Sequence edits in a minibinder against a Sphingomonas GAF domain-containing protein

Target, a GAF domain-containing protein from Sphingomonas: MSPHPANEAQREQAVIRSGALHATGRAELQRVVDLACETFVAPMSSVSIVFRDWQYLIATKGMKAGVYRRSTSFCGHAIMAPDTTFCVPDATRDPRFAGNPVVTDGMELRFYAGAPIIDDHGLPLGTICVIDVEPREPISPSEAQCLETLAADIMAIFHRHALVPTGEPV

Starting binder: MKRIYRFSSEDLKMTLTLYPKEGSEDGDYESATLELDNGNEFEVEDEAVDDFLEFFEDPIEEEEQ

Predicted starting complex, target first:
């Protein structure tokens, strides 16, 4: 089971305030995942929002969008350290993930790198990630910066569309 | 014979719908969707449905037909 941060209640409110769950299917988000795949020469990318016990893949390339378990997610681990890009170079060699169904079955995930999407208060909403079925070297600082820039672009997309009345828009 | 579960909080409303398998017994479903108040829909993976239903121990509303 992926861990929960100590400020989970505040984080849940940040997800609601952002409008991220309502952003699914937007062309601007699709362009981000397309660019991520192109930049990293990776077969898969997603924008994943973590809310309560689920992850919501609101934009994807190379993988199926939808609602998935938080407990087996990589993004659930990535949001635990919101000031760093989370990288698992080979999931089969990582004790946290080696027995994970997305690693042992189905997708057969090997490589994951995801940057947290951070709101104005420093609260992580989810991640922008790239995924491969082949292991890779750990990402470089410049590659981490690239993902972090994409995460900031995603937050800017949420800000532009936060005029939908869902409470206190930012 | 759809089964409908509604969740509502101050700022978020969600509707989970379980679509039954054709010709199957009650309770079996072939697909599940989660709809938000703006009409956006997500397909819900089977294992996530189980967690979702356990999370909402007392569903607000069940089958309408």
């Amino acid at each position: 089971m992926s861990p929960h941060p100590a400020n989970e209640a505040q984080r849940e409110q940040a997800v609601i305030r952002s409008g991220a769950l309502h952003a699914t299917g937007r062309a601007e988000l699709q362009r981000v995942v397309d660019l991520a795949c192109e930049t990293f020469v990776a077969p898969m990318s997603s924008v994943s929002i973590v809310f309560r016990d689920w992850q919501y893949l609101i934009a994807t390339k190379g993988m199926k969008a939808g609602v998935y378990r938080r407990s087996t997610s990589f993004c659930g681990h990535a949001i635990m350290a919101p000031d760093t890009t989370f990288c698992v170079p080979d999931a089969t060699r990582d004790p946290r993930f080696a027995g994970n169904p997305v690693v042992t079955d189905g997708m057969e995930l090997r490589f994951y790198a995801g940057a947290p999407i951070i709101d104005d208060h420093g609260l992580p909403l989810g991640t922008i990630c790239v995924i491969d079925v082949e292991p890779r070297e750990p990402i470089s600082p410049s590659e981490a910066q690239c993902l972090e820039t994409l995460a900031a672009d995603i937050m800017a997309i949420f800000h532009r569309h936060a005029l939908v009345p869902t409470g206190e828009p930012v | 014979m759809k089964r409908i579960y509604r969740f509502s909080s101050e700022d978020l409303k969600m509707t989970l719908t379980l679509y039954p398998k054709e010709g199957s017994e009650d309770g079996d479903y072939e697909s599940a969707t989660l709809e938000l108040d703006n009409g956006n829909e997500f397909e819900v993976e089977d294992e996530a449905v189980d967690d979702f239903l356990e999370f909402f121990e007392d569903p607000i509303e069940e089958e309408e037909q």

Nothing was measured in the laboratory; every structure and every outcome was a computed prediction.

1. When the binder received tyrosine in place of Asp11, proline in place of Phe42 and phenylalanine in place of Ala48, the starting sequence was predicted to be the better binder and remained the working design. Binder Phe42, on the fourth strand, had lain against target Thr24, Tyr56, Ile58, Gly66 and Val67. Proline would remove that ring and suits a strand poorly. The variant could not be placed reliably on the target, however, and the two new aromatic residues may also have contributed.

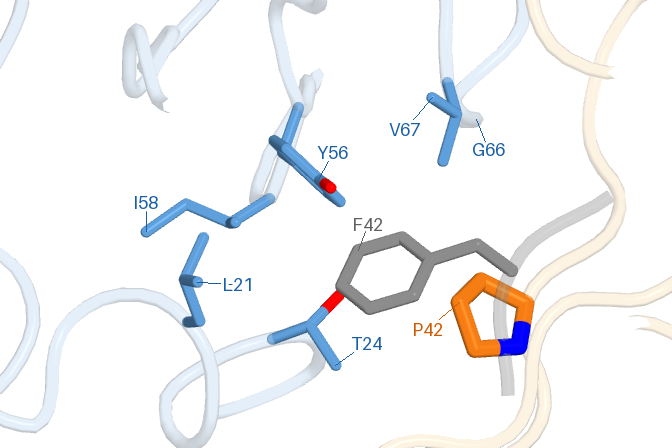
Proline (orange) in place of binder Phe42 (gray), overlaid on the earlier pose, with target residues including Tyr56, Ile58 and Val67 in blue. Here and below, any dashes link polar atoms that lie close in one sampled model; the text goes by what most predictions agree on, which may be fewer bonds.

2. According to the model, glutamine in place of Met14 and glutamate in place of Asp50 probably raised the binder's affinity. On the second strand, methionine had only grazed target Tyr56, whereas the glutamine amide formed a hydrogen bond with it. Binder position 50, in the helix, made no lasting target contact with either side chain, so the new bond was the likelier cause. Both edits were carried forward.

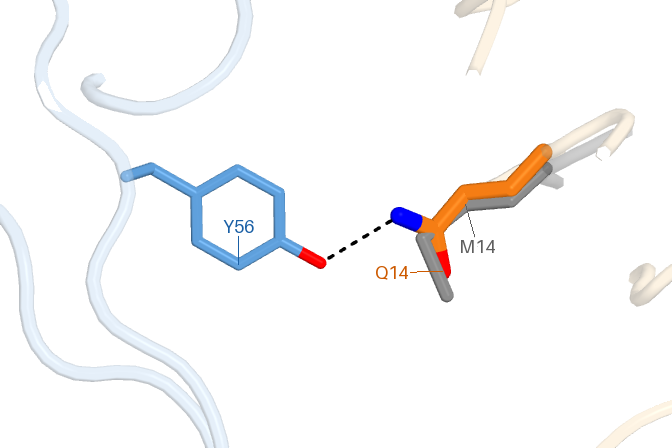
Glutamine in place of binder Met14, beside target Tyr56.

3. The variant with threonine in place of Leu34, alanine in place of Phe42 and valine in place of Phe52 was predicted to associate less readily than the working design, and was dropped. Binder Leu34 and Phe42 had both rested on target Tyr56, and binder Phe52 on target Trp54 and Val67. The new contacts were uncertain, but shrinking all three side chains plausibly left this hydrophobic surface poorly covered.

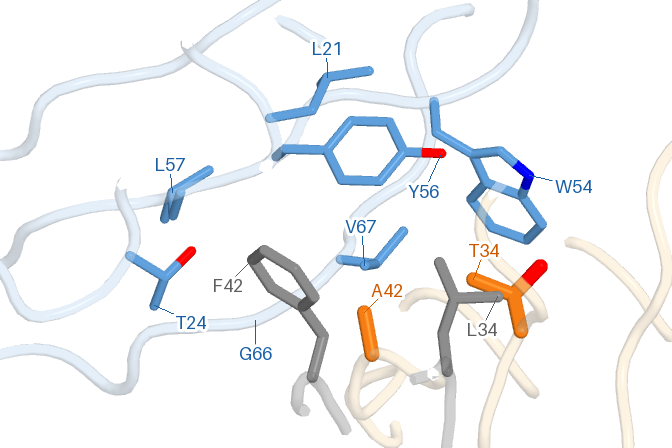
Alanine in place of binder Phe42 and threonine in place of Leu34, near target Trp54, Tyr56 and Val67.

4. Next came histidine in place of Asn38 and glutamate in place of Asp51, binder edits that worsened predicted binding and were not kept. The loop asparagine had hydrogen-bonded to the backbone of target His22, while the helical aspartate had touched target Trp54 and formed a salt bridge with target Arg69. Glutamate preserves the charge and histidine can still donate a hydrogen bond, so reach and shape may have mattered, although no dependable complex was available to show it.

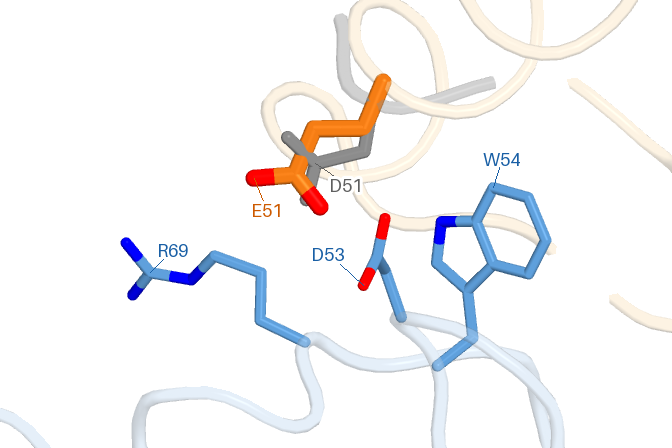
Glutamate in place of binder Asp51, with target Asp53, Trp54 and Arg69.

5. The binder bearing tyrosine in place of Asn38, lysine in place of Glu47 and tryptophan in place of Phe55 was expected to engage the target less tightly than the working design, and was set aside. Its position on the target was unresolved. Binder Glu47 had lain against target Arg69, where lysine would bring like charges together. The larger rings might also have fitted poorly at the other two sites, beside target His22 and beside target Arg52 and Trp54.

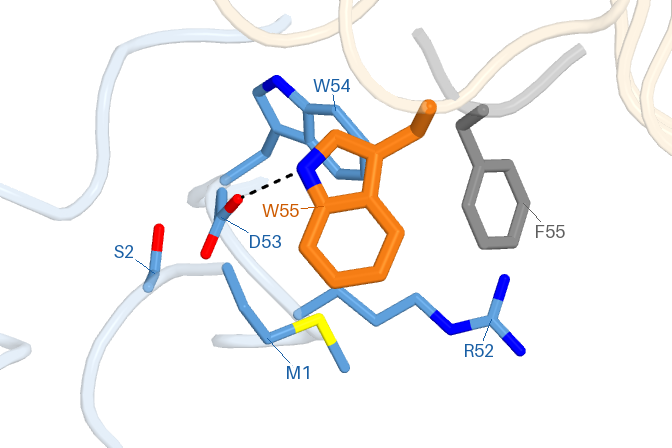
Tryptophan in place of binder Phe55, near target Arg52, Asp53 and Trp54.

6. Giving the working design proline in place of Glu45 and leucine in place of Phe52 loosened its modelled grip, and neither edit was retained. The backbone of binder Glu45 had hydrogen-bonded to that of target Val67, a pairing that proline, rigid and lacking an amide hydrogen, could disturb. Leucine would also offer target Trp54 less surface than phenylalanine had. Both explanations rested on the old contacts, since the new ones could not be assigned.

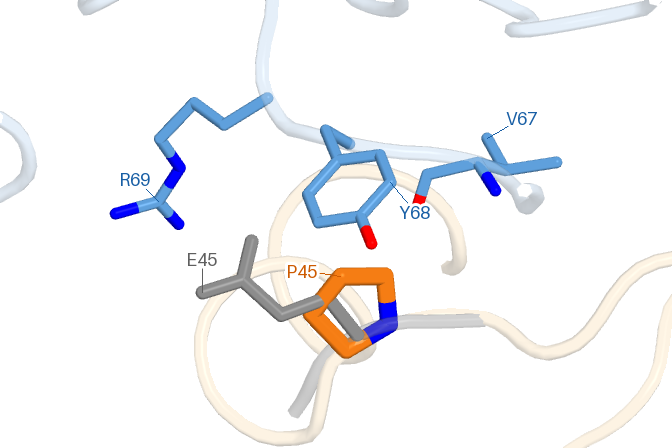
Proline in place of binder Glu45, overlaid on the earlier pose beside target Val67, Tyr68 and Arg69.

7. Against a variant with arginine in place of Asp37, tyrosine in place of Phe42 and glutamate in place of Asp51, the working design was predicted to be the better binder and was kept. No trustworthy arrangement emerged for the variant. Arginine may have disrupted the hydrogen bond from binder Asp37 to target His22, tyrosine would add a hydroxyl to a largely nonpolar contact, and the longer acid may have met target Arg69 less well.

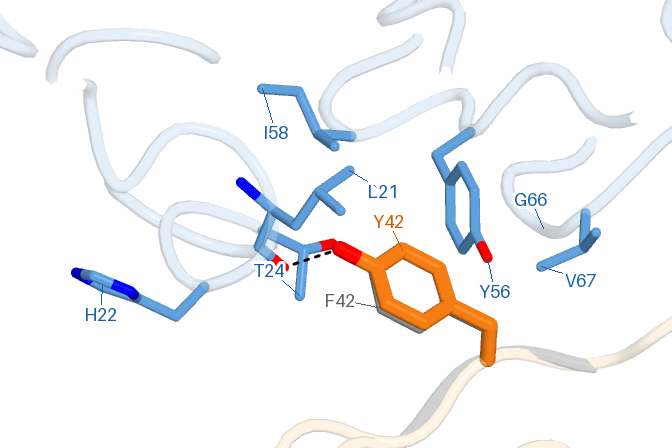
Tyrosine in place of binder Phe42, among target Thr24, Tyr56, Ile58 and Val67.

8. By the model's estimate, histidine in place of Asp37, arginine in place of Phe42 and methionine in place of Phe52 lowered the binder's affinity greatly, and they were discarded. The binding mode was uncertain, but burying arginine's charge against target Tyr56, Ile58 and Val67 would probably be costly. The variant also gave up the ring that had met target Trp54 and the carboxylate that had bonded to target His22.

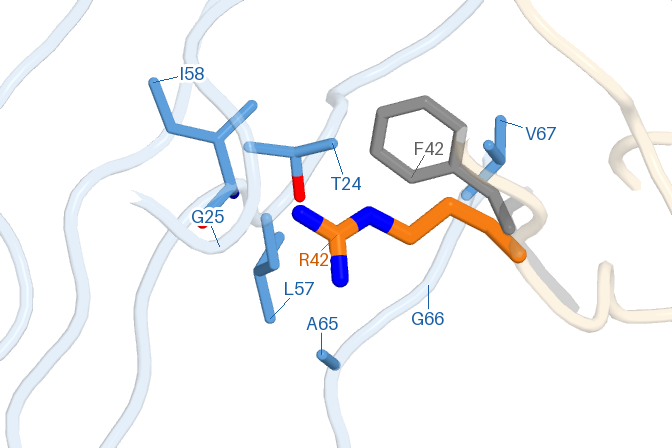
Arginine in place of binder Phe42, overlaid on the earlier pose near target Thr24, Ile58 and Val67.

9. With tyrosine in place of Leu36, leucine in place of Glu47 and leucine in place of Ala48, the binder was predicted to associate far less readily, so the working design stood. Binder Ala48 had sat close to the target, touching its Tyr68 and making a backbone hydrogen bond to its Trp54, which may have left little room for leucine. Tyrosine could likewise have crowded target Leu21 and His22. The modelled complex was too uncertain to confirm either idea.

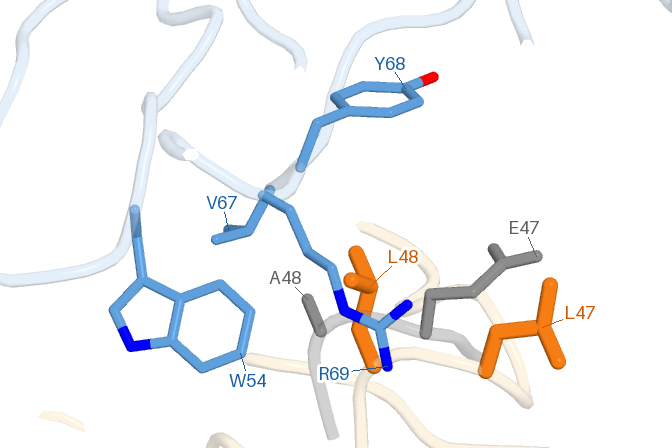
Leucines in place of binder Ala48 and Glu47, with target Trp54, Val67, Tyr68 and Arg69.

10. The next pair of binder edits, aspartate in place of Glu45 and lysine in place of Phe55, improved predicted binding. Aspartate kept the backbone hydrogen bond to target Val67 and the contact with target Tyr68. In the helix, phenylalanine had leaned on target Arg52 and Trp54, whereas lysine formed a salt bridge with target Asp53, suggesting that this charged loop suited a complementary charge. Binder Ala48 also gained contact with target Val67. Neither edit was tested alone, and both entered the working design.

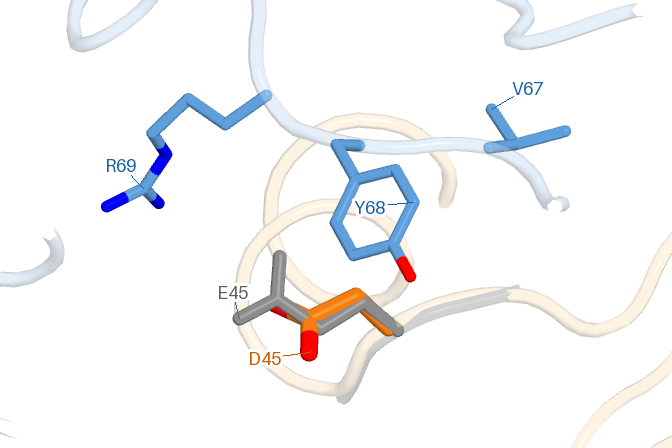
Aspartate in place of binder Glu45, beside target Val67, Tyr68 and Arg69.

11. The binder carrying aspartate in place of Glu47 and threonine in place of Ala48 was computed to engage the target much less tightly than the working design, and was not pursued. Binder Glu47 had held target Arg69 through packing, a backbone hydrogen bond and a salt bridge, while binder Ala48 had nestled against target Val67 and Tyr68. With no credible placement of the variant, the cause could only be inferred: the shorter acid may have reached the arginine poorly, or branched threonine may have been too bulky.

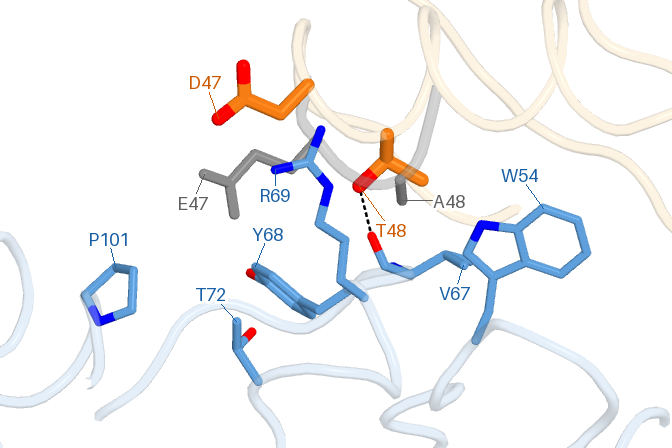
Threonine in place of binder Ala48 and aspartate in place of Glu47, near target Trp54, Val67, Tyr68 and Arg69.

12. Introducing valine in place of Phe42, phenylalanine in place of Asp45 and leucine in place of Phe56 sharply weakened the working design's predicted hold, and the edits were abandoned. Valine could hardly span the target patch around Tyr56 and Ile58 as the ring had. The other edits put bulk beside target Tyr68 and removed an aromatic neighbour of target Trp54. How the variant would sit remained unclear.

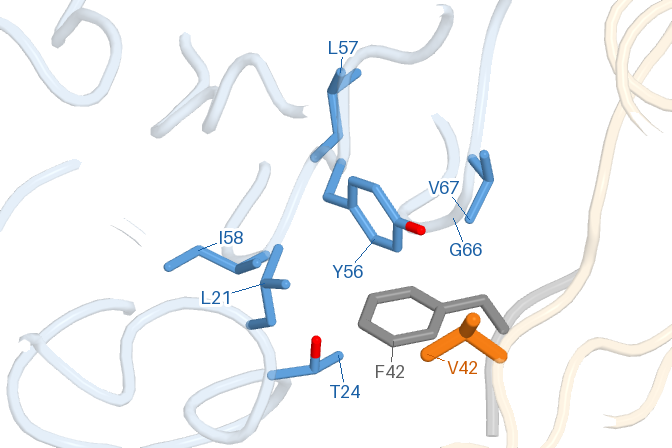
Valine in place of binder Phe42, among target Thr24, Tyr56, Ile58 and Val67.

13. When the binder received phenylalanine in place of each of Tyr29, Leu36 and Lys55, the working design was predicted to be much the better binder and was retained. Binder position 29 made no stable target contact before or after. Binder Phe36 still met target Leu21 and His22 and also reached target Tyr56, while binder Phe55 returned to target Arg52 and Trp54 at the expense of the salt bridge to target Asp53. Packing was lost between binder Glu47 and target Arg69, and between binder Ala48 and target Val67, so the added aromatic contact may have come with a less well seated helix.

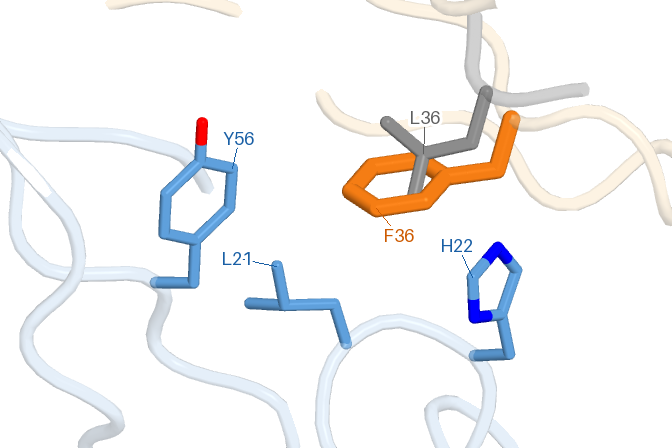
Phenylalanine in place of binder Leu36, with target Leu21, His22 and Tyr56.

14. In the model, isoleucine in place of Ala48 and leucine in place of Phe52 cut the binder's affinity substantially, and neither was adopted. Both original helix residues had contacted target Trp54 and Val67. The new geometry was undetermined, but both replacements were nonpolar, which suggested that this surface required a particular shape as well as hydrophobicity.

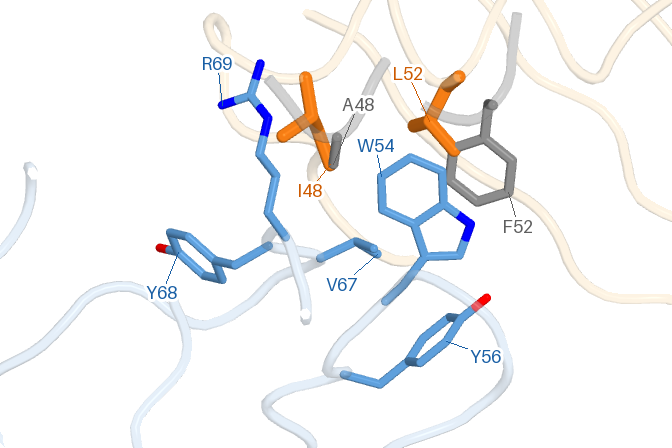
Isoleucine in place of binder Ala48 and leucine in place of Phe52, near target Trp54, Val67 and Tyr68.

15. A variant with histidine in place of Asp37, methionine in place of Ala48 and alanine in place of Phe56 was expected to associate far less readily than the working design, and was dropped. It had no well-defined position on the target. Even flexible methionine may have been too large beside target Val67 and Tyr68, although the hydrogen bond to target His22 and the packing against target Trp54 were put at risk at the same time.

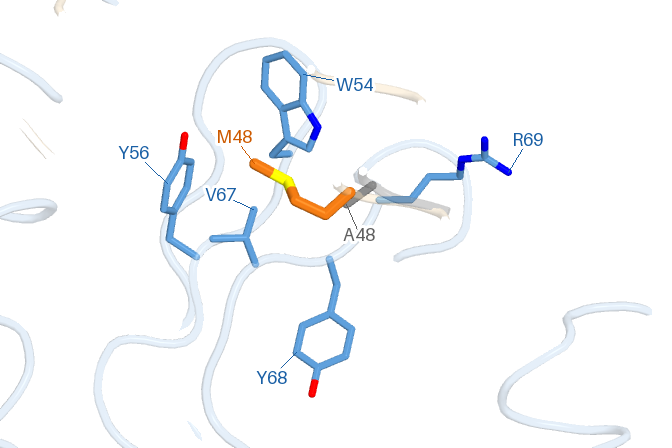
Methionine in place of binder Ala48, overlaid on the earlier pose near target Trp54, Val67 and Tyr68.

16. Next came histidine in place of Glu10, threonine in place of Asn40 and tyrosine in place of Glu47, binder edits that greatly improved predicted binding and were all kept. Binder Glu10, in a loop, had made no lasting target contact. Histidine hydrogen-bonded to target Glu12, which glutamate might have repelled, and lay against target Gln13, Ile16 and Phe51. Threonine gave up asparagine's hydrogen bond to the backbone of target His22 and only brushed that region, while tyrosine stayed against target Arg69 without the former salt bridge or backbone hydrogen bond. Binder Phe7 gained contact with target Trp54, and binder Ser9 with target Phe51 and Arg52, whereas binder Asp11, Leu12 and Asp51 parted from target Ile16, Phe51 and Trp54, respectively. The new contacts around the histidine offered a plausible explanation, but no variant separated the three edits.

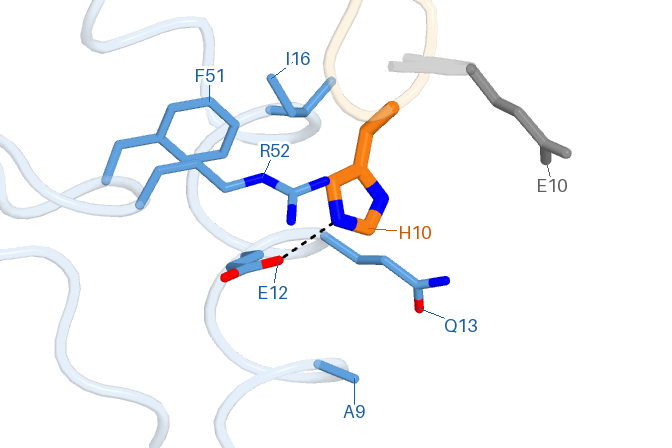
Histidine in place of binder Glu10, with the earlier binder overlaid on the new pose, near target Glu12, Gln13, Ile16 and Phe51.

Variant 16 was the best design overall and was predicted to bind far better than the starting binder. Its retained edits were His10, Gln14, Thr40, Asp45, Tyr47, Glu50 and Lys55.

Final binder: MKRIYRFSSHDLKQTLTLYPKEGSEDGDYESATLELDNGTEFEVDDYAVEDFLEKFEDPIEEEEQ

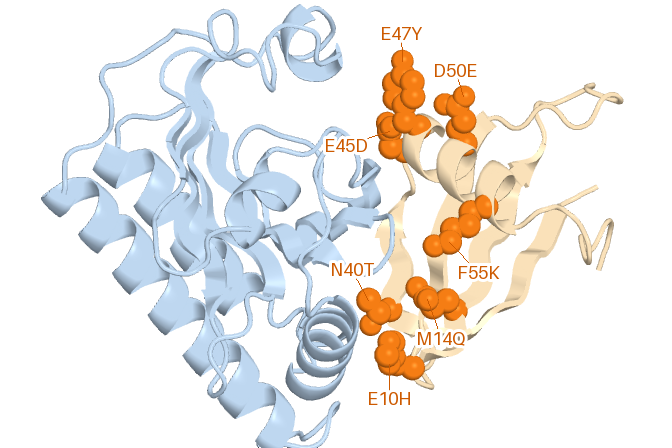
The final complex, with the target in pale blue, the binder in pale orange and the side chains that differ from the start as orange spheres.

The predictions favored a closely fitted nonpolar centre. Binder Phe42 covered target Tyr56, Ile58 and Val67, binder Leu34 and Phe52 met target Trp54, binder Leu36 met target Leu21 and His22, and the small binder Ala48 sat against target Trp54, Val67 and Tyr68. The backbone at binder positions 43 and 45 paired with target Val67. Around this centre, the predictions favored complementary polar side chains: binder His10, Gln14 and Asp37 hydrogen-bonded to target Glu12, Tyr56 and His22, respectively. Salt bridges joined binder Glu43 to target Lys64, binder Glu50 and Asp51 to target Arg69, and binder Lys55 to target Asp53.

Predicted binding fell in every variant that enlarged binder Ala48, replaced binder Phe42, Phe52 or Asp37, put a ring at binder position 36, or introduced proline along the segment paired with the target. Because edits always came in groups, these were patterns to avoid, with the share of any single edit left open.